# Side-chain choices in a minibinder against BamE

BamE is an outer membrane protein assembly factor from Pseudomonadota. The site considered here consists mostly of β-strands and their adjoining loops.

Target sequence: MNKTKLISACCGLALLGGCASFQLGNDFNLTQFASQIRHGVTSQAEVKAWLGSPQSQGVVVDRDGEQLQRWLYYYSQGTLGNMNNARMKTLEVQFDQNGIVRSYNWSGQ

The binder has 74 residues, arranged as a short strand followed by two helices.

Starting binder sequence: DSGSYGSSESQSKDLRSQKQVLMMQAQKVLDKIEEILKADGSEEARAEARKMLKDLSEFVRRKLEEFEEMKNNQ

Co-folded model of the target and the binder:
Amino acid sequence: MNKTKLISACCGLALLGGCASFQLGNDFNLTQFASQIRHGVTSQAEVKAWLGSPQSQGVVVDRDGEQLQRWLYYYSQGTLGNMNNARMKTLEVQFDQNGIVRSYNWSGQ
Amino acid sequence: DSGSYGSSESQSKDLRSQKQVLMMQAQKVLDKIEEILKADGSEEARAEARKMLKDLSEFVRRKLEEFEEMKNNQ
Repeated sequence: MNKTKLISACCGLALLGGCASFQLGNDFNLTQFASQIRHGVTSQAEVKAWLGSPQSQGVVVDRDGEQLQRWLYYYSQGTLGNMNNARMKTLEVQFDQNGIVRSYNWSGQ
Repeated sequence: DSGSYGSSESQSKDLRSQKQVLMMQAQKVLDKIEEILKADGSEEARAEARKMLKDLSEFVRRKLEEFEEMKNNQ
């Protein structure tokens, strides 16, 4: 009598179980970046080879008026309802007009 | 854990980027909850969504407090 309800409930529970997880961005290799980065030497091509394409790009202007290219990498993974166990990491890299790393900052792992 | 290389101004702008990513993460979770509610309008799904929203709200508040602590230490 209630096989349709049971199937729907099971699909709902399976959906909630599967849909209970989330991911933002890609699990880029922050450890490789940190071990290989050389300020003033490393190029955009090298960073892209290590980490792939950035999740976000932009331009920033420093205090001297120089336009810098800004790449943002991010990753987050976790379970809905248990966010304190979520993994989150970010990396921002800025390049000069020749495509050479000027600065970077990161958090997480 | 965190780290940086660059000017003090770059480090201050780093907190802005972390807040940006936090907001994007929160939006992703909200989108996921909305998808669940669109697929299942039952009271059970709504109750679960309320629990997920409370958990997300507490997480965001904690992260924003952490960012304020880092800002005050600059």

All structures and outcomes here are computed predictions, and none comes from an experiment. Each round makes one mutation in the parent, meaning the best design so far, and compares the variant with it.

## Round 1: S4→D

If the binder undergoes S4→D, its complex with the target is predicted to form less readily. In the parent, S4 lies in the binder's strand, against target N105. The variant has no reliable modelled pose, so any explanation is tentative, but a negative charge may be poorly accommodated beside the paired strands. Serine stays.

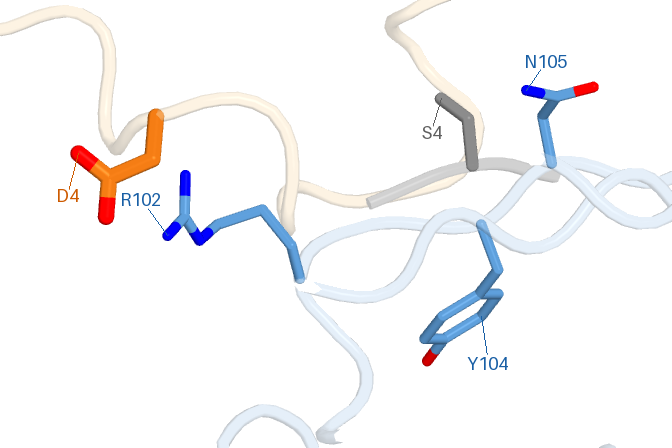
Close-up of S4→D with target R102, Y104 and N105, showing the old side chain in gray, the new one in orange and target residues in blue. Each close-up shows one of several predicted models, with close polar atoms joined by dashes; the description keeps to bonds found in a majority of the models.

## Round 2: M24→V

Predicted affinity following M24→V turns out lower. Binder M24, on the first helix, rests against target L24 and Y74. The variant cannot be placed with confidence, though shorter, β-branched valine plausibly fails to reach this hydrophobic pair and suits a helix less well. Methionine is retained.

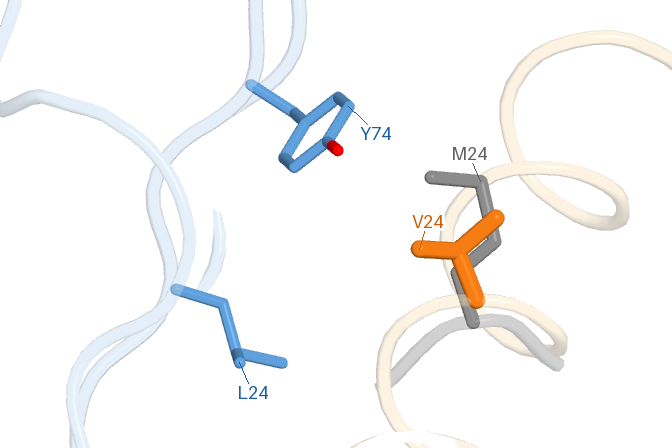
Close-up of M24→V with target L24 and Y74.

## Round 3: K32→F

If K32→F goes ahead, the parent is expected to remain the better binder. Binder K32, on the first helix, leans on target L80, presumably through its flexible hydrocarbon stem. A rigid ring may fit that space less well, but there is no dependable pose to check. Lysine stays.

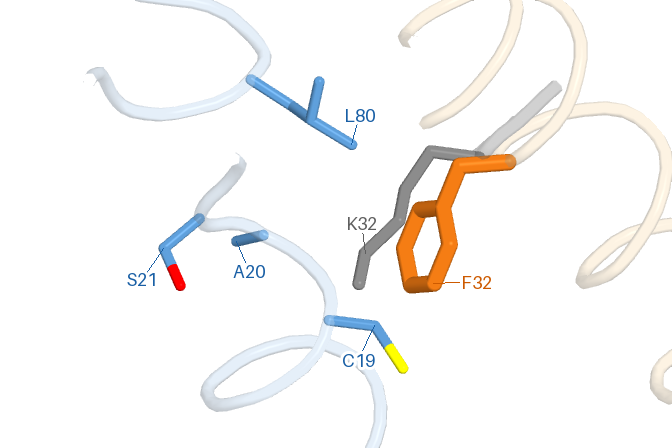
Close-up of K32→F with target C19, A20, S21 and L80.

## Round 4: R62→F

Modelled binding by the R62→F variant trails that of the parent. Binder R62, on the second helix, only grazes target N84, and the variant's placement is uncertain. So light a contact does not explain the loss. The mutation is dropped.

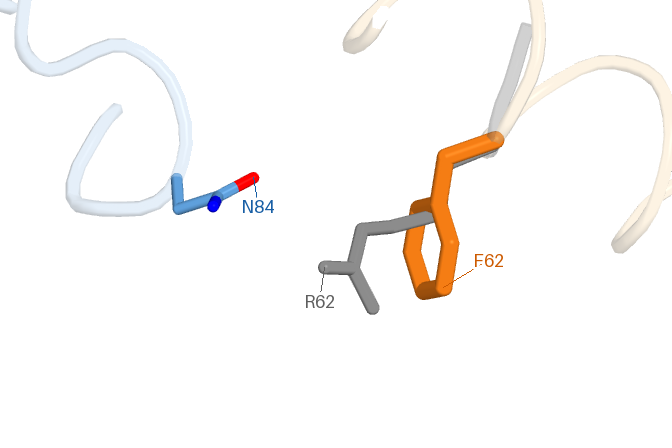
Close-up of R62→F with target N84.

## Round 5: D1→E

With D1→E, the complex is predicted to form less readily. At the binder's N-terminus, D1 lies against target W106 and shares a backbone hydrogen bond with target G108. Glutamate keeps the charge and adds only a methylene, yet gives no trustworthy pose. The contacts leave the reason unclear, and aspartate stays.

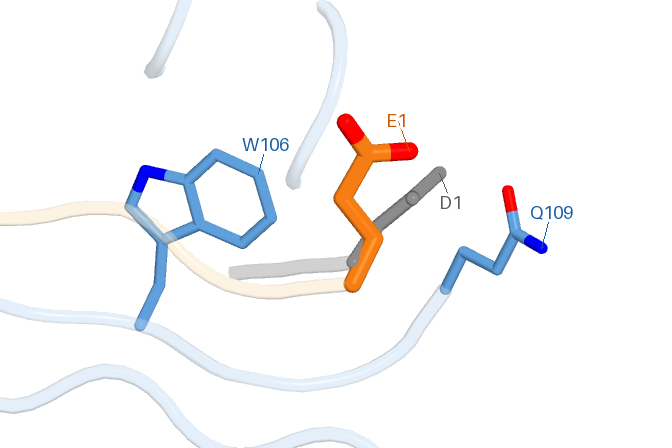
Close-up of D1→E with target W106 and Q109.

## Round 6: Q25→Y

Computed affinity following Q25→Y comes out lower. Binder Q25, on the first helix, touches target S76 and hydrogen-bonds to it. Tyrosine can also form hydrogen bonds, but its broad, rigid ring may be too bulky here. That remains an inference, since the variant has no well-defined placement. The parent is unchanged.

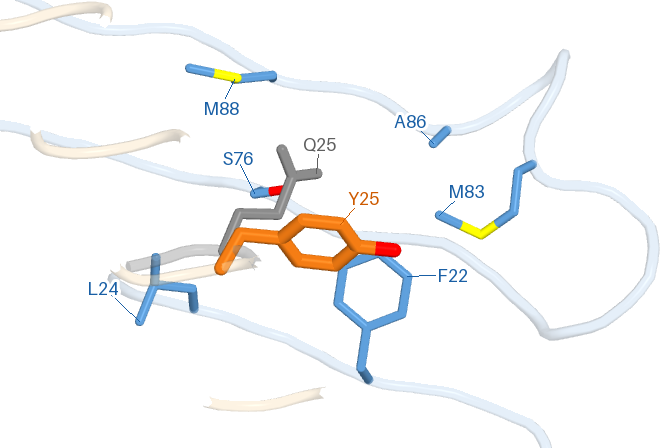
Close-up of Q25→Y with target F22, L24, S76, M83, A86 and M88.

## Round 7: Q25→I

If Q25→I goes ahead, the parent is predicted to be outperformed by a wide margin. Isoleucine gives up glutamine's hydrogen bond to target S76 but still touches that residue, and it adds contacts with target F22 and M88. This largely nonpolar patch appears to prefer an aliphatic side chain to either an amide or tyrosine's large ring.

The pose also shifts. Binder S4 and G6 form backbone hydrogen bonds with target G108 and W106, respectively, and binder S7 meets target N105. Binder D1 leaves target W106 and G108, while binder S2 leaves target S107. The Q25→I variant becomes the parent.

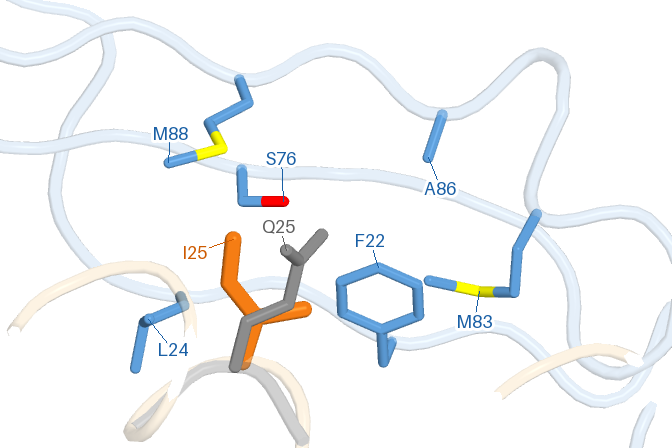
Close-up of Q25→I with target F22, L24, S76, M83, A86 and M88.

## Round 8: Q11→H

Predicted binding by the Q11→H variant resembles that of the parent. Binder Q11, early in the first helix, lies against target S103 and Y104, hydrogen-bonding to the former and to the backbone of the latter. Histidine makes no lasting contact, and binder S8 also loses its bond to the backbone of target Y104. These polar contacts seem to add little, perhaps because water can replace them. Glutamine stays.

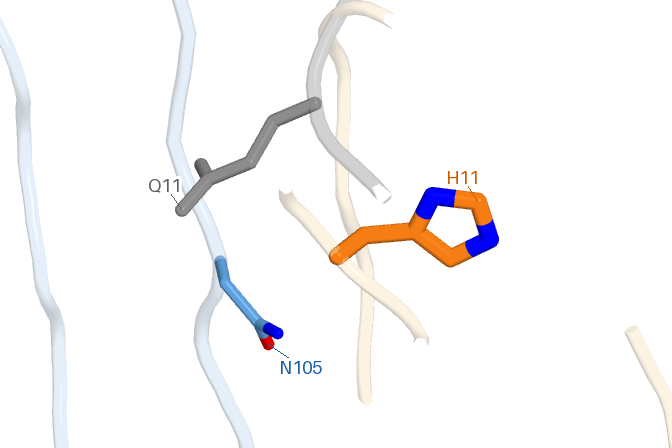
Close-up of Q11→H with target N105.

## Round 9: D14→F

If the binder undergoes D14→F, the complex is expected to form more readily. Binder D14, on the first helix, has no consistent partner, whereas phenylalanine lies across target T90, L91, E92, N105, W106 and S107. The ring probably helps by covering this stretch of sheet, and removing a negative charge near target E92 may contribute.

The pose shifts again: binder D1 and S2 recover their original contacts, and those that binder S4, G6 and S7 gained in round 7 disappear. The new parent carries Q25→I + D14→F.

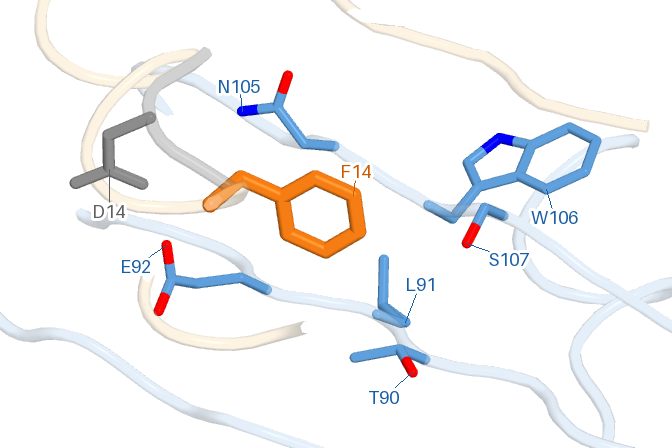
Close-up of D14→F with target T90, L91, E92, N105, W106 and S107.

## Round 10: D55→S

Predicted affinity following D55→S is essentially unchanged. Binder D55, on the second helix, contacts target G81 and M83 and hydrogen-bonds to the backbone of target N82 and M83. Serine keeps both the bond and the packing at M83, which may be enough. Elsewhere, binder V21 gains target T90 and binder V29 loses target L80. Aspartate is retained.

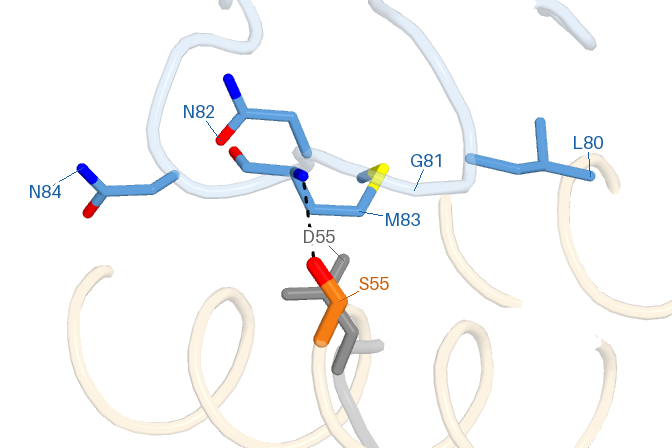
Close-up of D55→S with target L80, G81, N82, M83 and N84.

## Round 11: I36→Q

With I36→Q, the parent is expected to be matched as a binder. Binder I36, late in the first helix, only brushes target A20 and L80 in this parent, and glutamine does the same. Polarity probably matters little at such a marginal contact. Isoleucine stays.

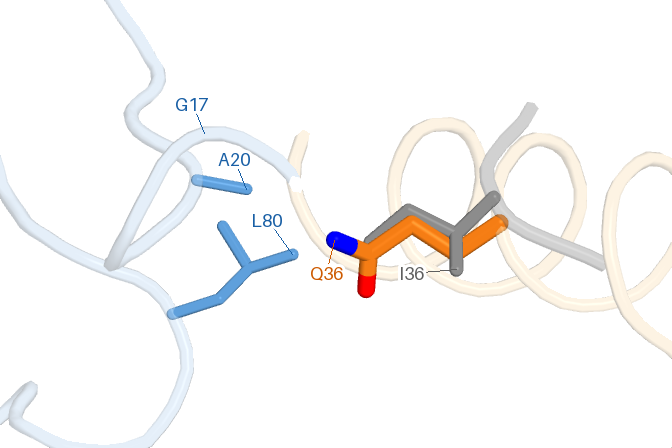
Close-up of I36→Q with target G17, A20 and L80.

## Round 12: L22→V

Modelled binding by the L22→V variant is close to the parent's. On the first helix, valine settles against target M88, which leucine only skims. Binder S17 and V21 gain contacts with target L72 and T90, but binder F59, F67 and M70 lose theirs with target A86, M88 and S107, respectively. Gains on one helix may offset losses on the other. The parent stands.

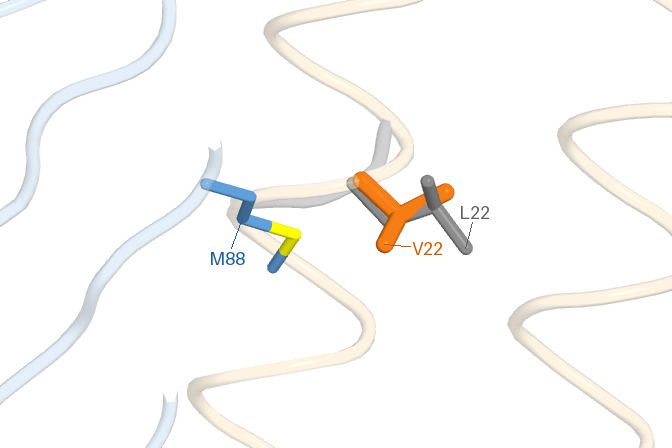
Close-up of L22→V with target M88.

## Round 13: E9→K

After E9→K, the complex is predicted to form about as readily. Binder E9, near the start of the first helix, rests against target R63, while lysine makes only glancing contact with target V61, D62 and R63. Tolerance of a charge reversal suggests that attraction to this arginine contributes little. Glutamate stays.

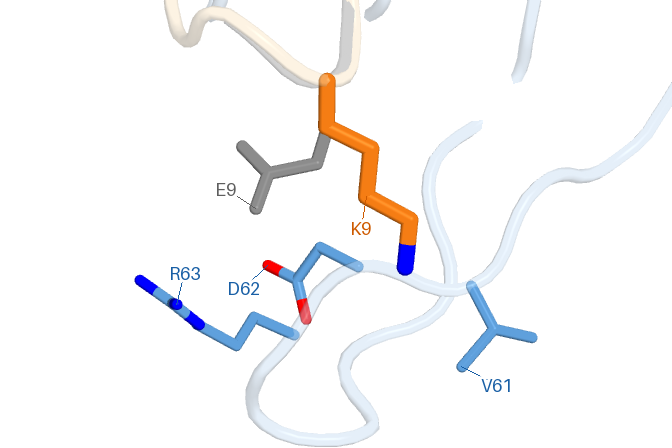
Close-up of E9→K with target V61, D62 and R63.

## Round 14: I25→M

Computed affinity following I25→M turns out about the same. Methionine keeps isoleucine's contacts with target F22 and S76 and exchanges target M88 for M83. Binder L22 gains target M88 as binder K63 loses it, and binder R62 leaves target N84. Together with the glutamine and tyrosine results, this suggests that the patch favors aliphatic side chains and accepts more than one shape. Isoleucine is retained.

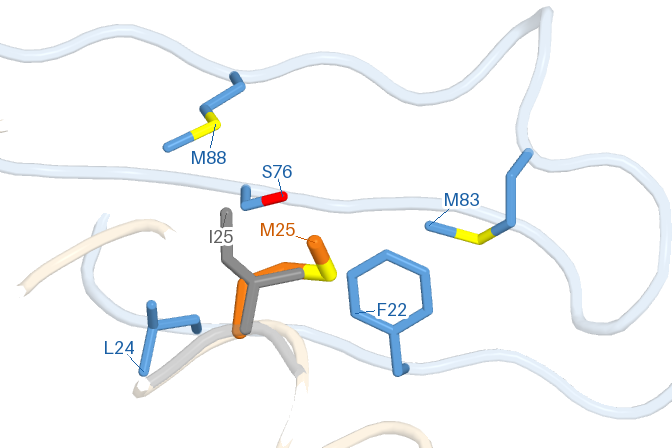
Close-up of I25→M with target F22, L24, S76, M83 and M88.

## Round 15: G3→Q

If G3→Q goes ahead, the variant is predicted to match the parent. This strand position keeps its backbone hydrogen bond with target W106, and the new side chain lies against target Y104 and W106 and hydrogen-bonds to the latter. Binder S4 switches from packing against target N105 to hydrogen-bonding with it. The added contacts bring no evident benefit, so glycine stays.

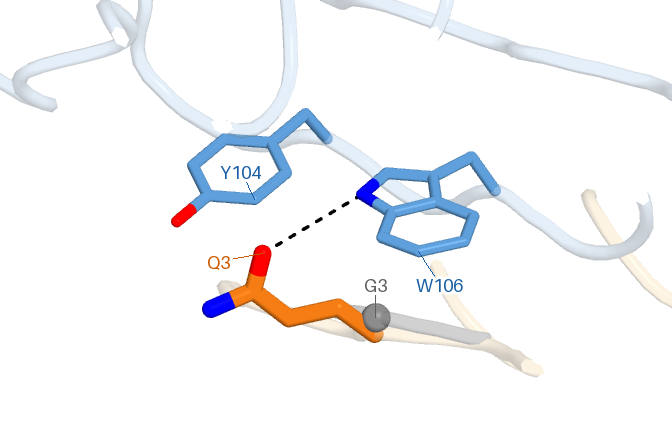
Close-up of G3→Q with target Y104 and W106.

## Round 16: D55→N

Predicted binding by the D55→N variant resembles that of the parent. Asparagine still touches target M83, but hydrogen-bonds to the target backbone at L80 instead of N82 and M83. As with serine, a small polar group able to engage this loop seems sufficient, even without a charge. The parent is kept.

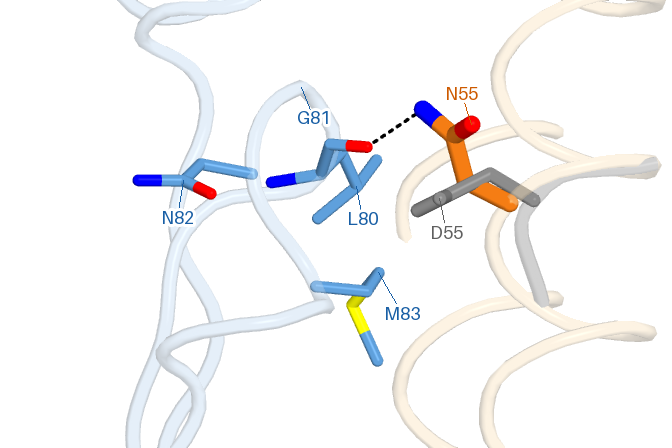
Close-up of D55→N with target L80, G81, N82 and M83.

## Round 17: S10→D

If the binder undergoes S10→D, the complex is expected to form about as readily. On the first helix, serine hydrogen-bonds to target N105, whereas aspartate bonds to target Q94 and S103. Binder Y5 gains a hydrogen bond to target H39, while binder K13 and R62 lose contact with target V60 and N84. The exchanges appear to balance, and serine stays.

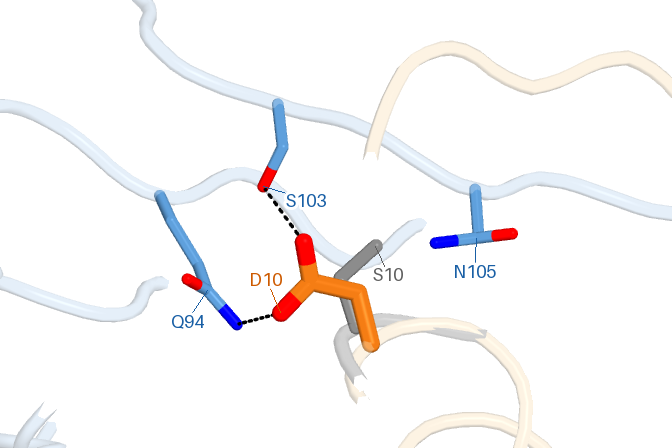
Close-up of S10→D with target Q94, S103 and N105.

## The best design: Q25→I + D14→F

The top-ranked design carries Q25→I + D14→F. It is predicted to bind far better than the starting design, and its interface is modelled with confidence.

Final binder sequence: DSGSYGSSESQSKFLRSQKQVLMMIAQKVLDKIEEILKADGSEEARAEARKMLKDLSEFVRRKLEEFEEMKNNQ

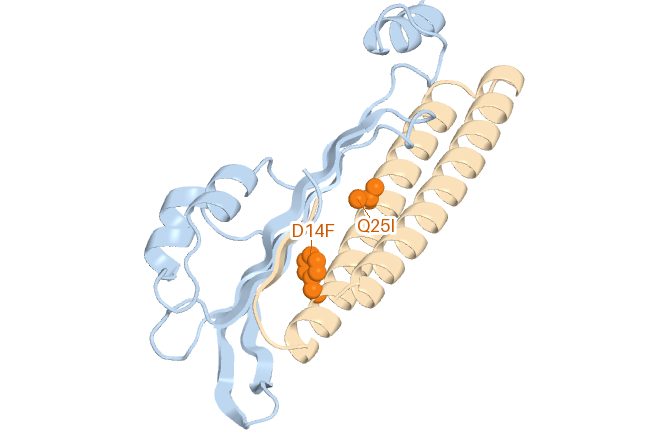
The whole final complex, with the target in pale blue, the binder in pale orange and binder F14 and I25 as orange spheres.

## What BamE wants from a binder

The predictions favor nonpolar side chains at two positions on the first helix. Binder position 25 does best with isoleucine or methionine against target F22 and a nearby methionine, and position 14 benefits from phenylalanine lying across the target strands around E92 and W106.

In the modelled interface, binder G3 and Y5 pair through their backbones with target W106 and Y104, and binder S17 hydrogen-bonds to target R70 and E92. Binder V21, M24, V29 and F59 supply hydrophobic packing, although of these four only M24 is tested. At binder position 55, aspartate, serine and asparagine all serve to engage the backbone of the target loop. The mutations tried at binder positions 3, 9, 10, 11, 22 and 36 make little predicted difference.

The predictions disfavor glutamine or tyrosine at binder position 25 and, in the starting design, valine at 24, aspartate at 4, glutamate at 1 and phenylalanine at 32 or 62. They favor added hydrophobic surface where its size and shape suit the part of BamE it faces.